User: Which surface of this STAS domain-containing protein does the nanobody cover?

Target: MTQTEAFSLTRPEAGTLGLQGSLSFATAARALRLIEAAVAAEQPQRLDLSPLRHGDSAGLACLLAVQAEAMRKGHRLQVVHMPDGLRALAQLCEVEAFIL

Starting nanobody: EVQLVESGGGLVQPGRSLTLSCAASGFIFSLYIAGWYRQAPGKQRELVAAILGGATKYADSVKGRFTISRDNAKNSIYLQMNSLRPEDTALYYCALLILNLGGGLFFLKRYWGQGTQVTVSS

Predicted complex (target, then binder):
């Protein structure tokens, strides 16, 4: 089954938000709003990226925006299971340190 | 449209200090990472320091000696370089990585200044 997925949040366990579907140019603005609302309401410690199927440079910029806001508020987020493609892009752009 | 102008380089003796400045203009407020890079002759350009929001990152070779900072009111980025060593000799570049132009448009675009020379020699 191949189809373009929207972006959604999962909650696999207490303290963890999962990012599911597509985090890309088409979804990044909505994804940012959903993630920041959940972070504010639930104060998670971890973002789990294992449910992501797709991500691009807009998705990377979205993750950086999430971390920038969390760091501004003194809230620590641990990103786990970052997909290889996004990690490679973060390394190429020399921004991996601001995500992990 | 985005313009970055570095200043503050020069010739200094080992152990001395310099402050580099970068005046940024030509963009509407957006989310960005500010950074300083350097390139010594015959070597690849390397990241020296970067700042996103309040978080900073440094190359291991300059940690504890260099400090990046930003003044949003002046649209300026600074690099305080203390305890300079001959191996810090390089052309230093200011750089911005724009993440968001506002209005929910996300992308990655990097802009560079022209560079300012720092030479550490007796």
């Amino acid at each position: 089954m191949t189809q373009t997925e929207a972006f959604s949040l999962t909650r696999p366990e207490a303290g963890t938000l999962g990012l599911q579907g597509s985090l890309s140019f088409a979804t990044a603005a909505r994804a940012l709003r959903l993630i920041e609302a959940a972070v504010a309401a639930e104060q998670p410690q971890r973002l789990d990226l294992s449910p992501l199927r797709h991500g691009d440079s807009a998705g990377l910029a979205c993750l950086l925006a999430v971390q920038a806001e969390a760091m501004r508020k003194g809230h620590r987020l641990q990103v786990v299971h970052m997909p290889d493609g996004l990690r490679a892009l973060a390394q190429l752009c020399e921004v991996e340190a601001f995500i992990l | 449209e985005v313009q970055l102008v570095e200043s503050g380089g020069g010739l200094v003796q080992p152990g001395r200090s310099l402050t580099l400045s970068c005046a940024a203009s030509g963009f509407i407020f957006s989310l960005y990472i500010a950074g300083w890079y350097r390139q010594a002759p015959g070597k690849q350009r390397e990241l020296v320091a970067a700042i996103l929001g309040g978080a900073t990152k440094y190359a291991d070779s300059v940690k504890g000696r260099f400090t990046i900072s930003r003044d949003n009111a002046k649209n300026s980025i600074y690099l305080q370089m203390n305890s300079l060593r001959p191996e810090d000799t390089a052309l230093y570049y200011c750089a911005l990585l724009i993440l968001n132009l506002g209005g929910g448009l996300f992308f990655l675009k990097r802009y560079w200044g022209q560079g300012t020379q720092v030479t550490v020699s007796s």

Reply: A mostly helical, hydrophobic patch. CDR3 lies around target Leu32 and Ala61, and CDR2 around target Met71 and Phe98. Numbering is sequential along each chain, not an antibody scheme. All structures and binding outcomes here are computed by a predictive model, not measured.

User: What about F106E+L108G? Binder Phe106 nestles among target Leu32, Ala61 and Cys62; binder Leu108 meets target Ser57, Leu60 and Ala61.

Reply: It comes out far behind in the prediction. No reliable pose emerges, probably because two hydrophobic anchors vanish together.

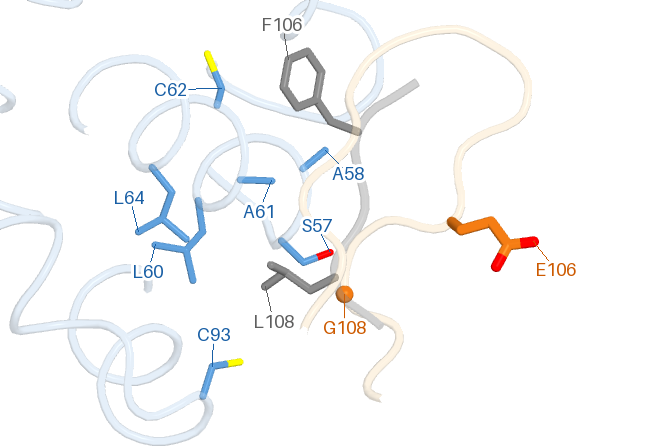
F106E+L108G overlaid on the earlier pose near target Leu60 and Ala61, with old side chains gray, new ones orange and target residues blue. These views use one predicted model apiece and draw its polar contacts as dashes; the text follows the consensus of the predictions, so the two can differ.

User: And I33V+L52M+L108Y? Binder Ile33 and Leu52 share target Phe98, while Leu108 rests on target Leu60.

Reply: Far inferior by the score. Val33 keeps only target Phe98, Met52 loses target Met71, and Tyr108 touches just target Ser57 and Cys93, suggesting poorer packing.

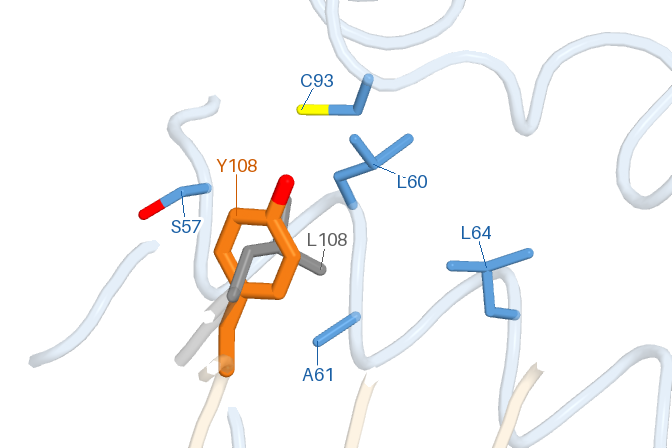
L108Y beside target Ser57, Leu60 and Cys93.

User: L101E+L105H? Binder Leu101 has no steady partner; Leu105 touches target Phe25.

Reply: This candidate comes out ahead in the prediction and becomes the incumbent, the base for subsequent replacements. Neither new residue makes steady contact, though binder Leu52 gains target Leu64. The contacts leave the gain largely unexplained.

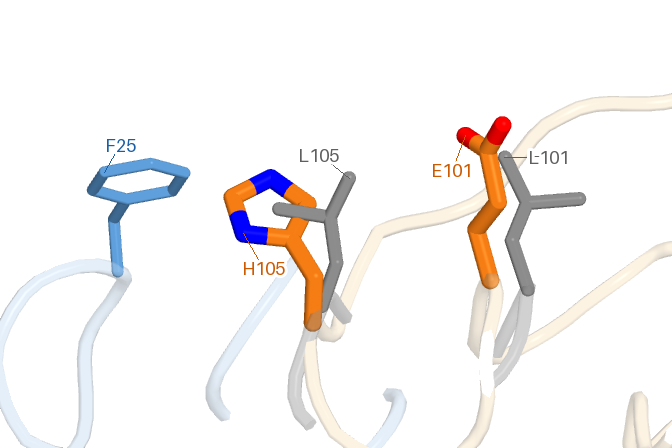
L101E+L105H with target Phe25.

User: L52Y+A55I? Both original residues touch target Met71 and Phe98.

Reply: The prediction puts it far behind. Tyr52 hydrogen-bonds to target Leu64's backbone but loses Met71; Ile55 keeps both partners. CDR3 sheds contacts, so the combined bulk may shift the binder.

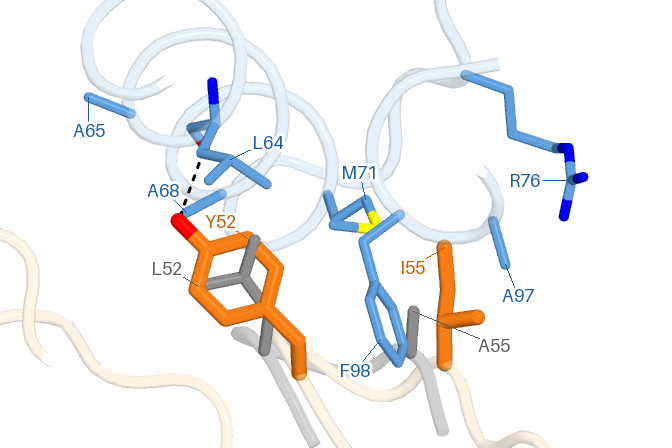
L52Y+A55I near target Leu64, Met71 and Phe98.

User: How about L99I+F106L? Binder Leu99 touches target Ala61 and Leu64; Phe106 spans target Ala28, Ala29, Leu32, Ala58, Ala61, Cys62 and Ala65.

Reply: Superior by the score, it becomes the incumbent. Ile99 keeps its partners, Leu106 releases only target Ala58 and Ala65, and binder His105 and Phe107 now engage target Phe25. The loop plausibly settles better, though neither replacement is isolated.

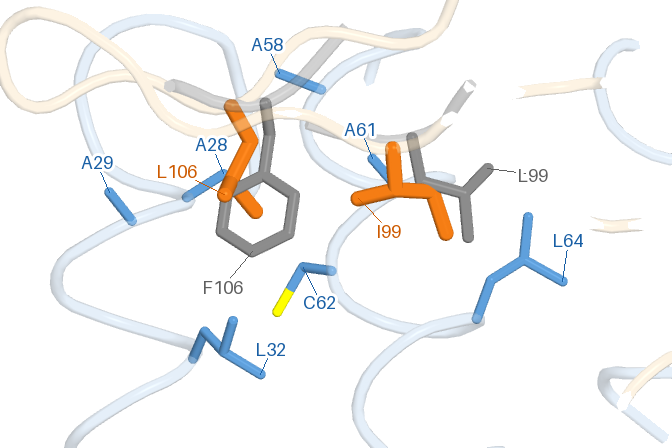
L99I+F106L against target Leu32, Ala61 and Leu64.

User: A55V+I99R+L108V? Binder Ala55 touches target Met71 and Phe98; Ile99 and Leu108 share target Ala61.

Reply: It falls far behind in the prediction, without a dependable pose. Arginine's charge on a nonpolar surface is one likely cost.

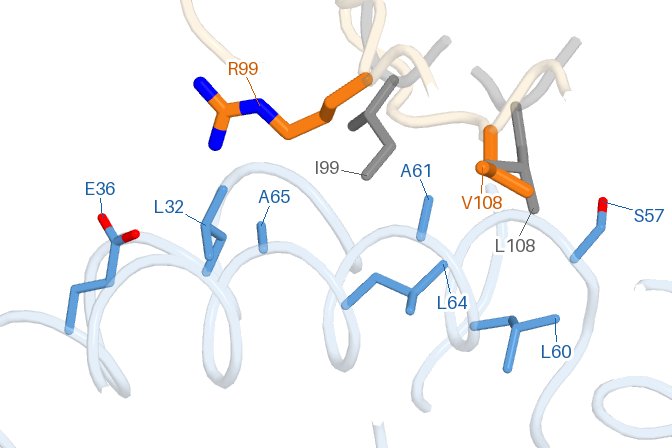
I99R+L108V near target Leu60, Ala61 and Leu64.

User: L31I+L108H? Binder Leu31 covers target Ala65 and Ala68; Leu108 covers target Leu60 and Ala61.

Reply: By the score, it is greatly inferior. Ile31 loses target Ala68, while His108 hydrogen-bonds to target Ser57 but leaves Leu60. The bond apparently cannot repay the lost packing.

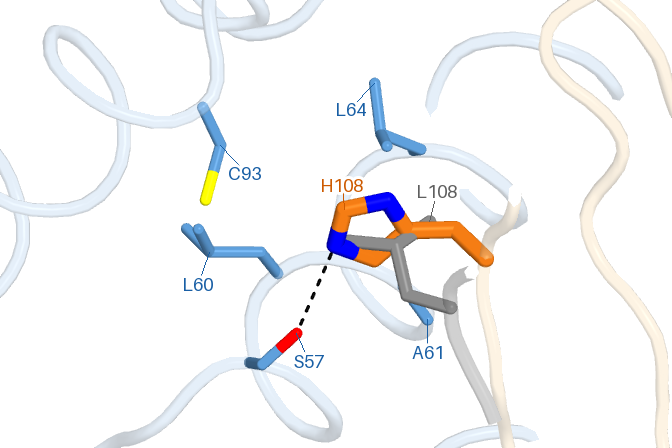
L108H beside target Ser57, Leu60 and Ala61.

User: T56A+L108Y, then? Binder Thr56 only grazes target Phe98, and Leu108 sits as before.

Reply: Far behind in the prediction. Ala56 has no steady partner. Tyr108 adds target Leu64 and Val95, yet binder Leu47, Ala55 and Ile99 lose contacts, so the ring may displace its neighbors.

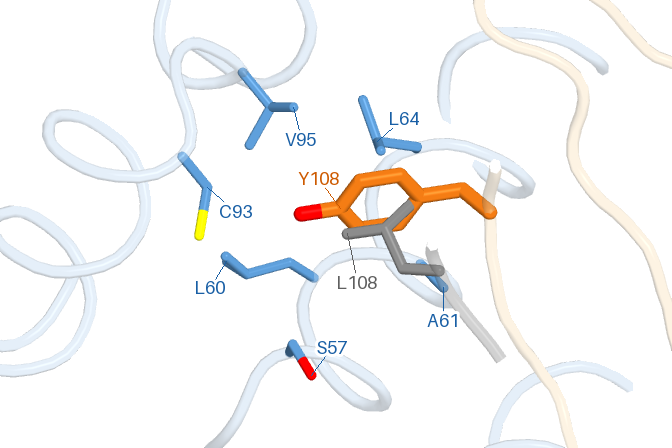
L108Y among target Leu60, Leu64 and Val95.

User: L106H+R110S? Binder Leu106 sits by target Leu32 and Cys62; Arg110 hydrogen-bonds to target Cys93's backbone.

Reply: This candidate is far inferior by the score, and its pose is uncertain. Putting a polar ring in a greasy site while removing arginine's bond may explain it.

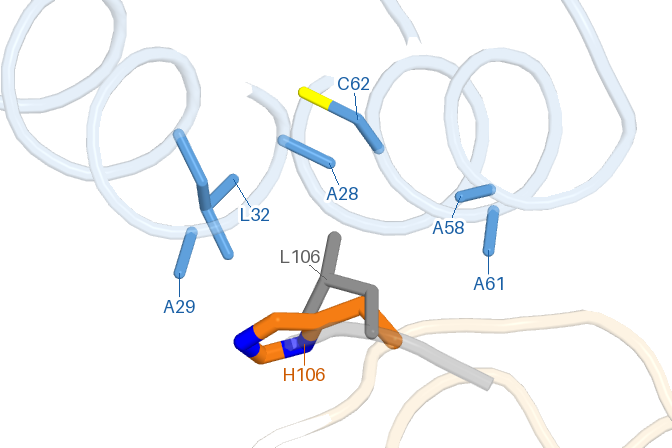
L106H near target Leu32, Ala61 and Cys62.

User: F107Y+L108Y? Binder Phe107 leans on target Phe25, and Leu108 on target Leu60 and Ala61.

Reply: It lands far behind in the prediction. Tyr107 merely brushes target Ala61, Tyr108 trades target Leu60 for Leu64 and Val95, and framework Tyr37 loses its hydrogen bond to target Glu94. The binder seems to shift.

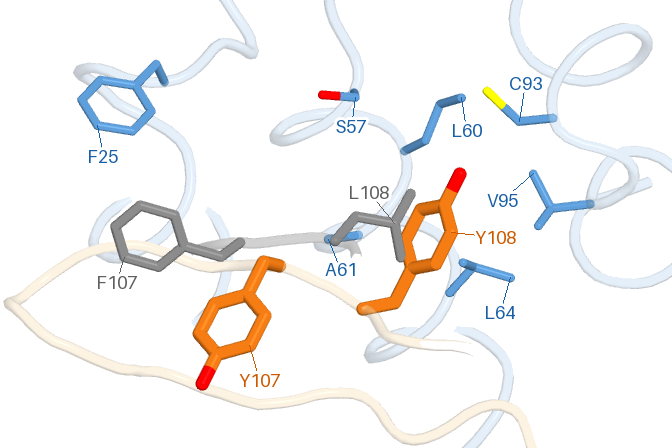
F107Y+L108Y with target Phe25, Leu60 and Val95.

User: What of A50V+E101V? Binder Ala50 touches target Phe98; in the incumbent, Glu101 forms a salt bridge with target Arg33.

Reply: Greatly inferior by the score. Val50 still touches target Phe98, but Val101 has no steady partner. The lost charge pair or crowding at position 50 could be responsible.

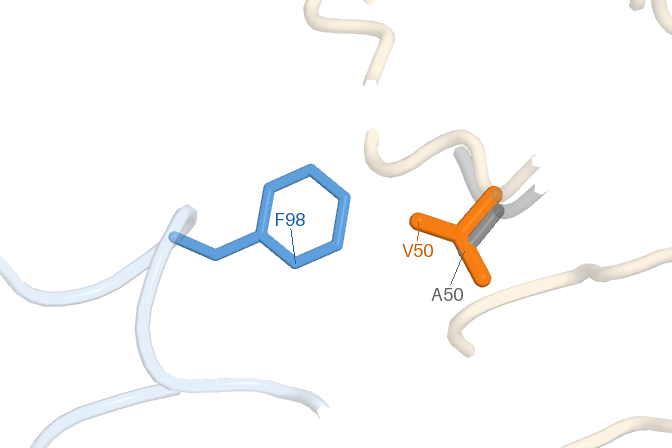
A50V beside target Phe98.

User: I99G+H105L+L108S? Binder Ile99 and Leu108 flank target Ala61; His105 hydrogen-bonds to target Phe25's backbone.

Reply: The prediction leaves it far behind, with no trustworthy pose. Glycine and serine presumably leave too little hydrophobic surface.

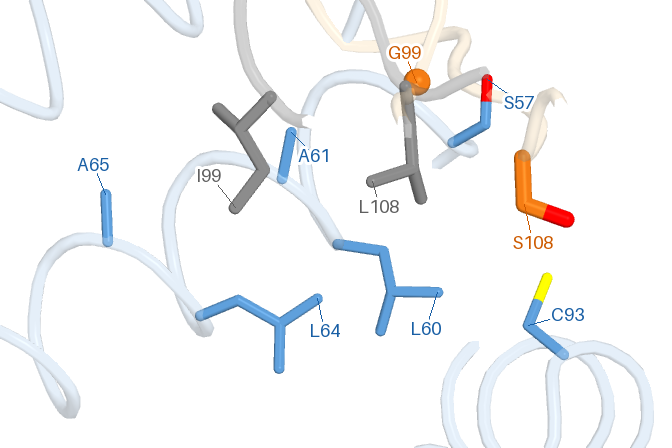
I99G+L108S overlaid on the earlier pose near target Leu60, Ala61 and Leu64.

User: I33T+K57L+R110G? Binder Ile33 touches target Leu64, Val95 and Phe98; Lys57 meets target Ala97; Arg110 bonds to target Cys93.

Reply: It is far inferior by the score. Thr33 retains only target Phe98, Leu57 skims target Ala97, and Gly110 loses contact. Framework contacts with target Glu94 also go, suggesting that edge loosens.

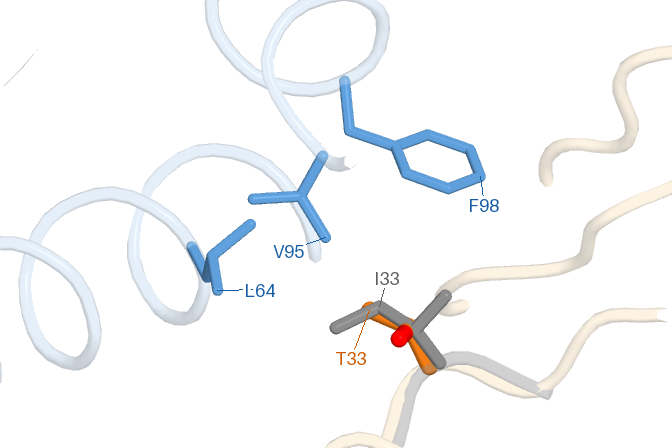
I33T near target Leu64, Val95 and Phe98.

User: A34S+I99G? Binder Ala34 has no steady partner; Ile99 covers target Ala61 and Leu64.

Reply: Far behind in the prediction, and no pose is convincing. Removing isoleucine's side chain is the likelier cause, though Ser34 could disturb the nanobody's fold.

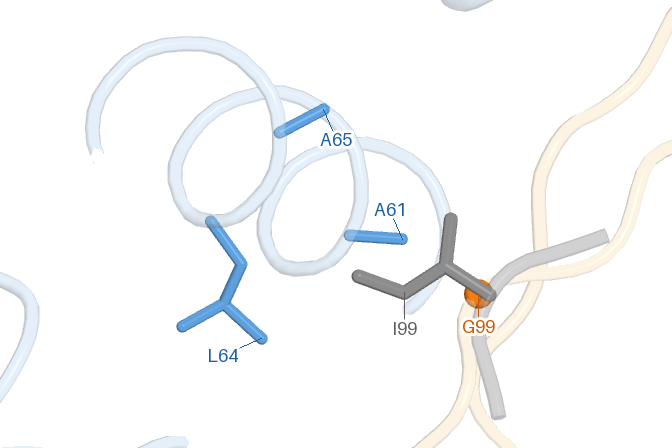
I99G beside target Ala61 and Leu64.

User: I33F+E101D+H105W? Their partners include target Val95, Arg33 and Phe25, respectively.

Reply: The score marks it far inferior. Phe33 swaps target Val95 for Ala68, Asp101 loses the salt bridge, and Trp105 touches target Phe25 without the hydrogen bond. Aspartate may be too short, and the rings too large.

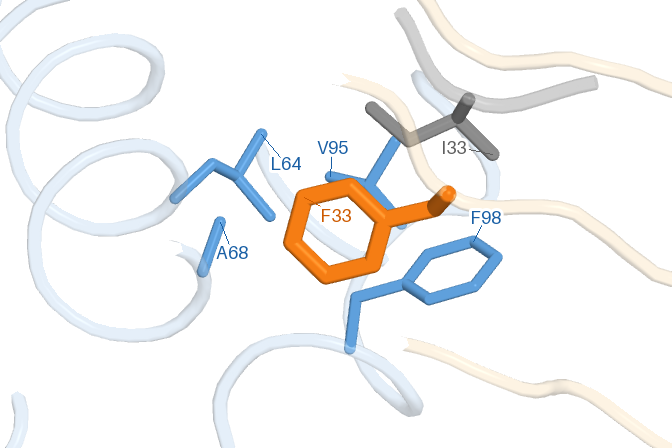
I33F among target Ala68, Val95 and Phe98.

User: I99V+H105L? Binder Ile99 rests on target Ala61 and Leu64, and His105 on target Phe25.

Reply: It comes out behind in the prediction. Val99 keeps its partners, but binder Leu105 and Phe107 both lose target Phe25. Histidine's hydrogen bond may help position this loop.

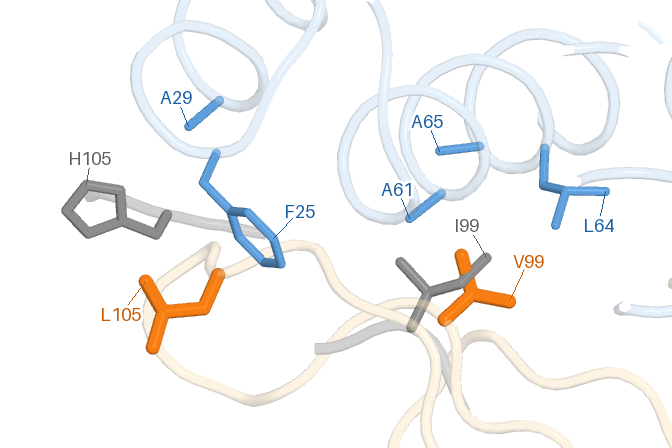
I99V+H105L with target Phe25, Ala61 and Leu64.

User: I33V+L52F+K57N? Binder Ile33 touches target Leu64, Val95 and Phe98; Leu52 touches target Ala68, Met71 and Phe98; Lys57 meets target Ala97.

Reply: This candidate is superior by the score and becomes the incumbent. Val33 releases target Leu64, Phe52 adds it to its existing partners, and Asn57 adds target Phe98. The larger ring may compensate for the smaller valine, but no replacement is isolated.

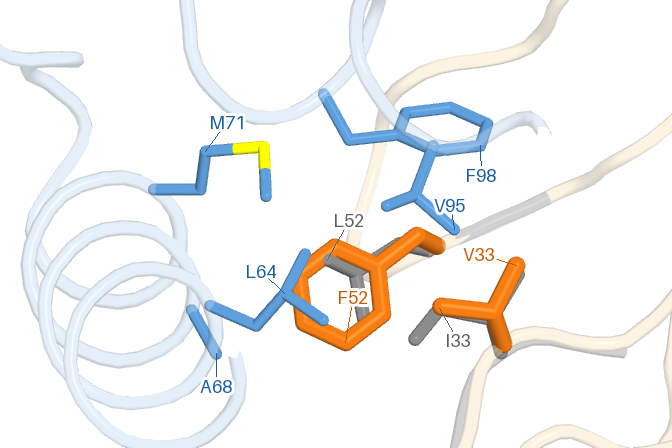
I33V+L52F against target Leu64, Met71 and Phe98.

User: Which design is best overall?

Reply: That one, carrying I33V+L52F+K57N+L99I+E101's and His105's earlier replacements, and F106L. It comes out far ahead of the start in the prediction, with a confidently modelled interface.

Final nanobody: EVQLVESGGGLVQPGRSLTLSCAASGFIFSLYVAGWYRQAPGKQRELVAAIFGGATNYADSVKGRFTISRDNAKNSIYLQMNSLRPEDTALYYCALLIINEGGGHLFLKRYWGQGTQVTVSS

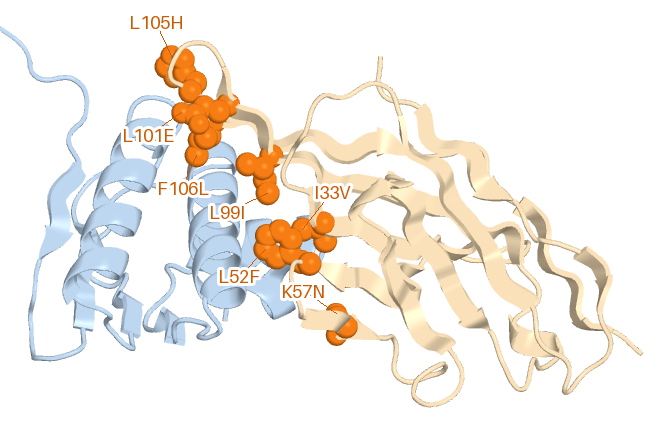
The final complex, with the target pale blue, the binder pale orange and side chains differing from the start as orange spheres.

User: What does this target want from a binder?

Reply: The predictions favor aliphatic side chains around target Ala61: binder Ile99, Leu106 and Leu108. Around target Phe98, they favor aromatic binder Phe52 with compact neighbors Val33, Ala50, Ala55 and Asn57.

They also favor polar links around this core: binder Tyr37 to target Glu94, Glu101 to target Arg33, and His105 and Arg110 to the backbones of target Phe25 and Cys93, respectively.

Because replacements come in groups, individual blame is uncertain. Still, the predictions argue against glycine or arginine at binder position 99, polar residues at 106, losing Arg110, and replacing Leu108, where every alternative tried belongs to a candidate that falls far behind.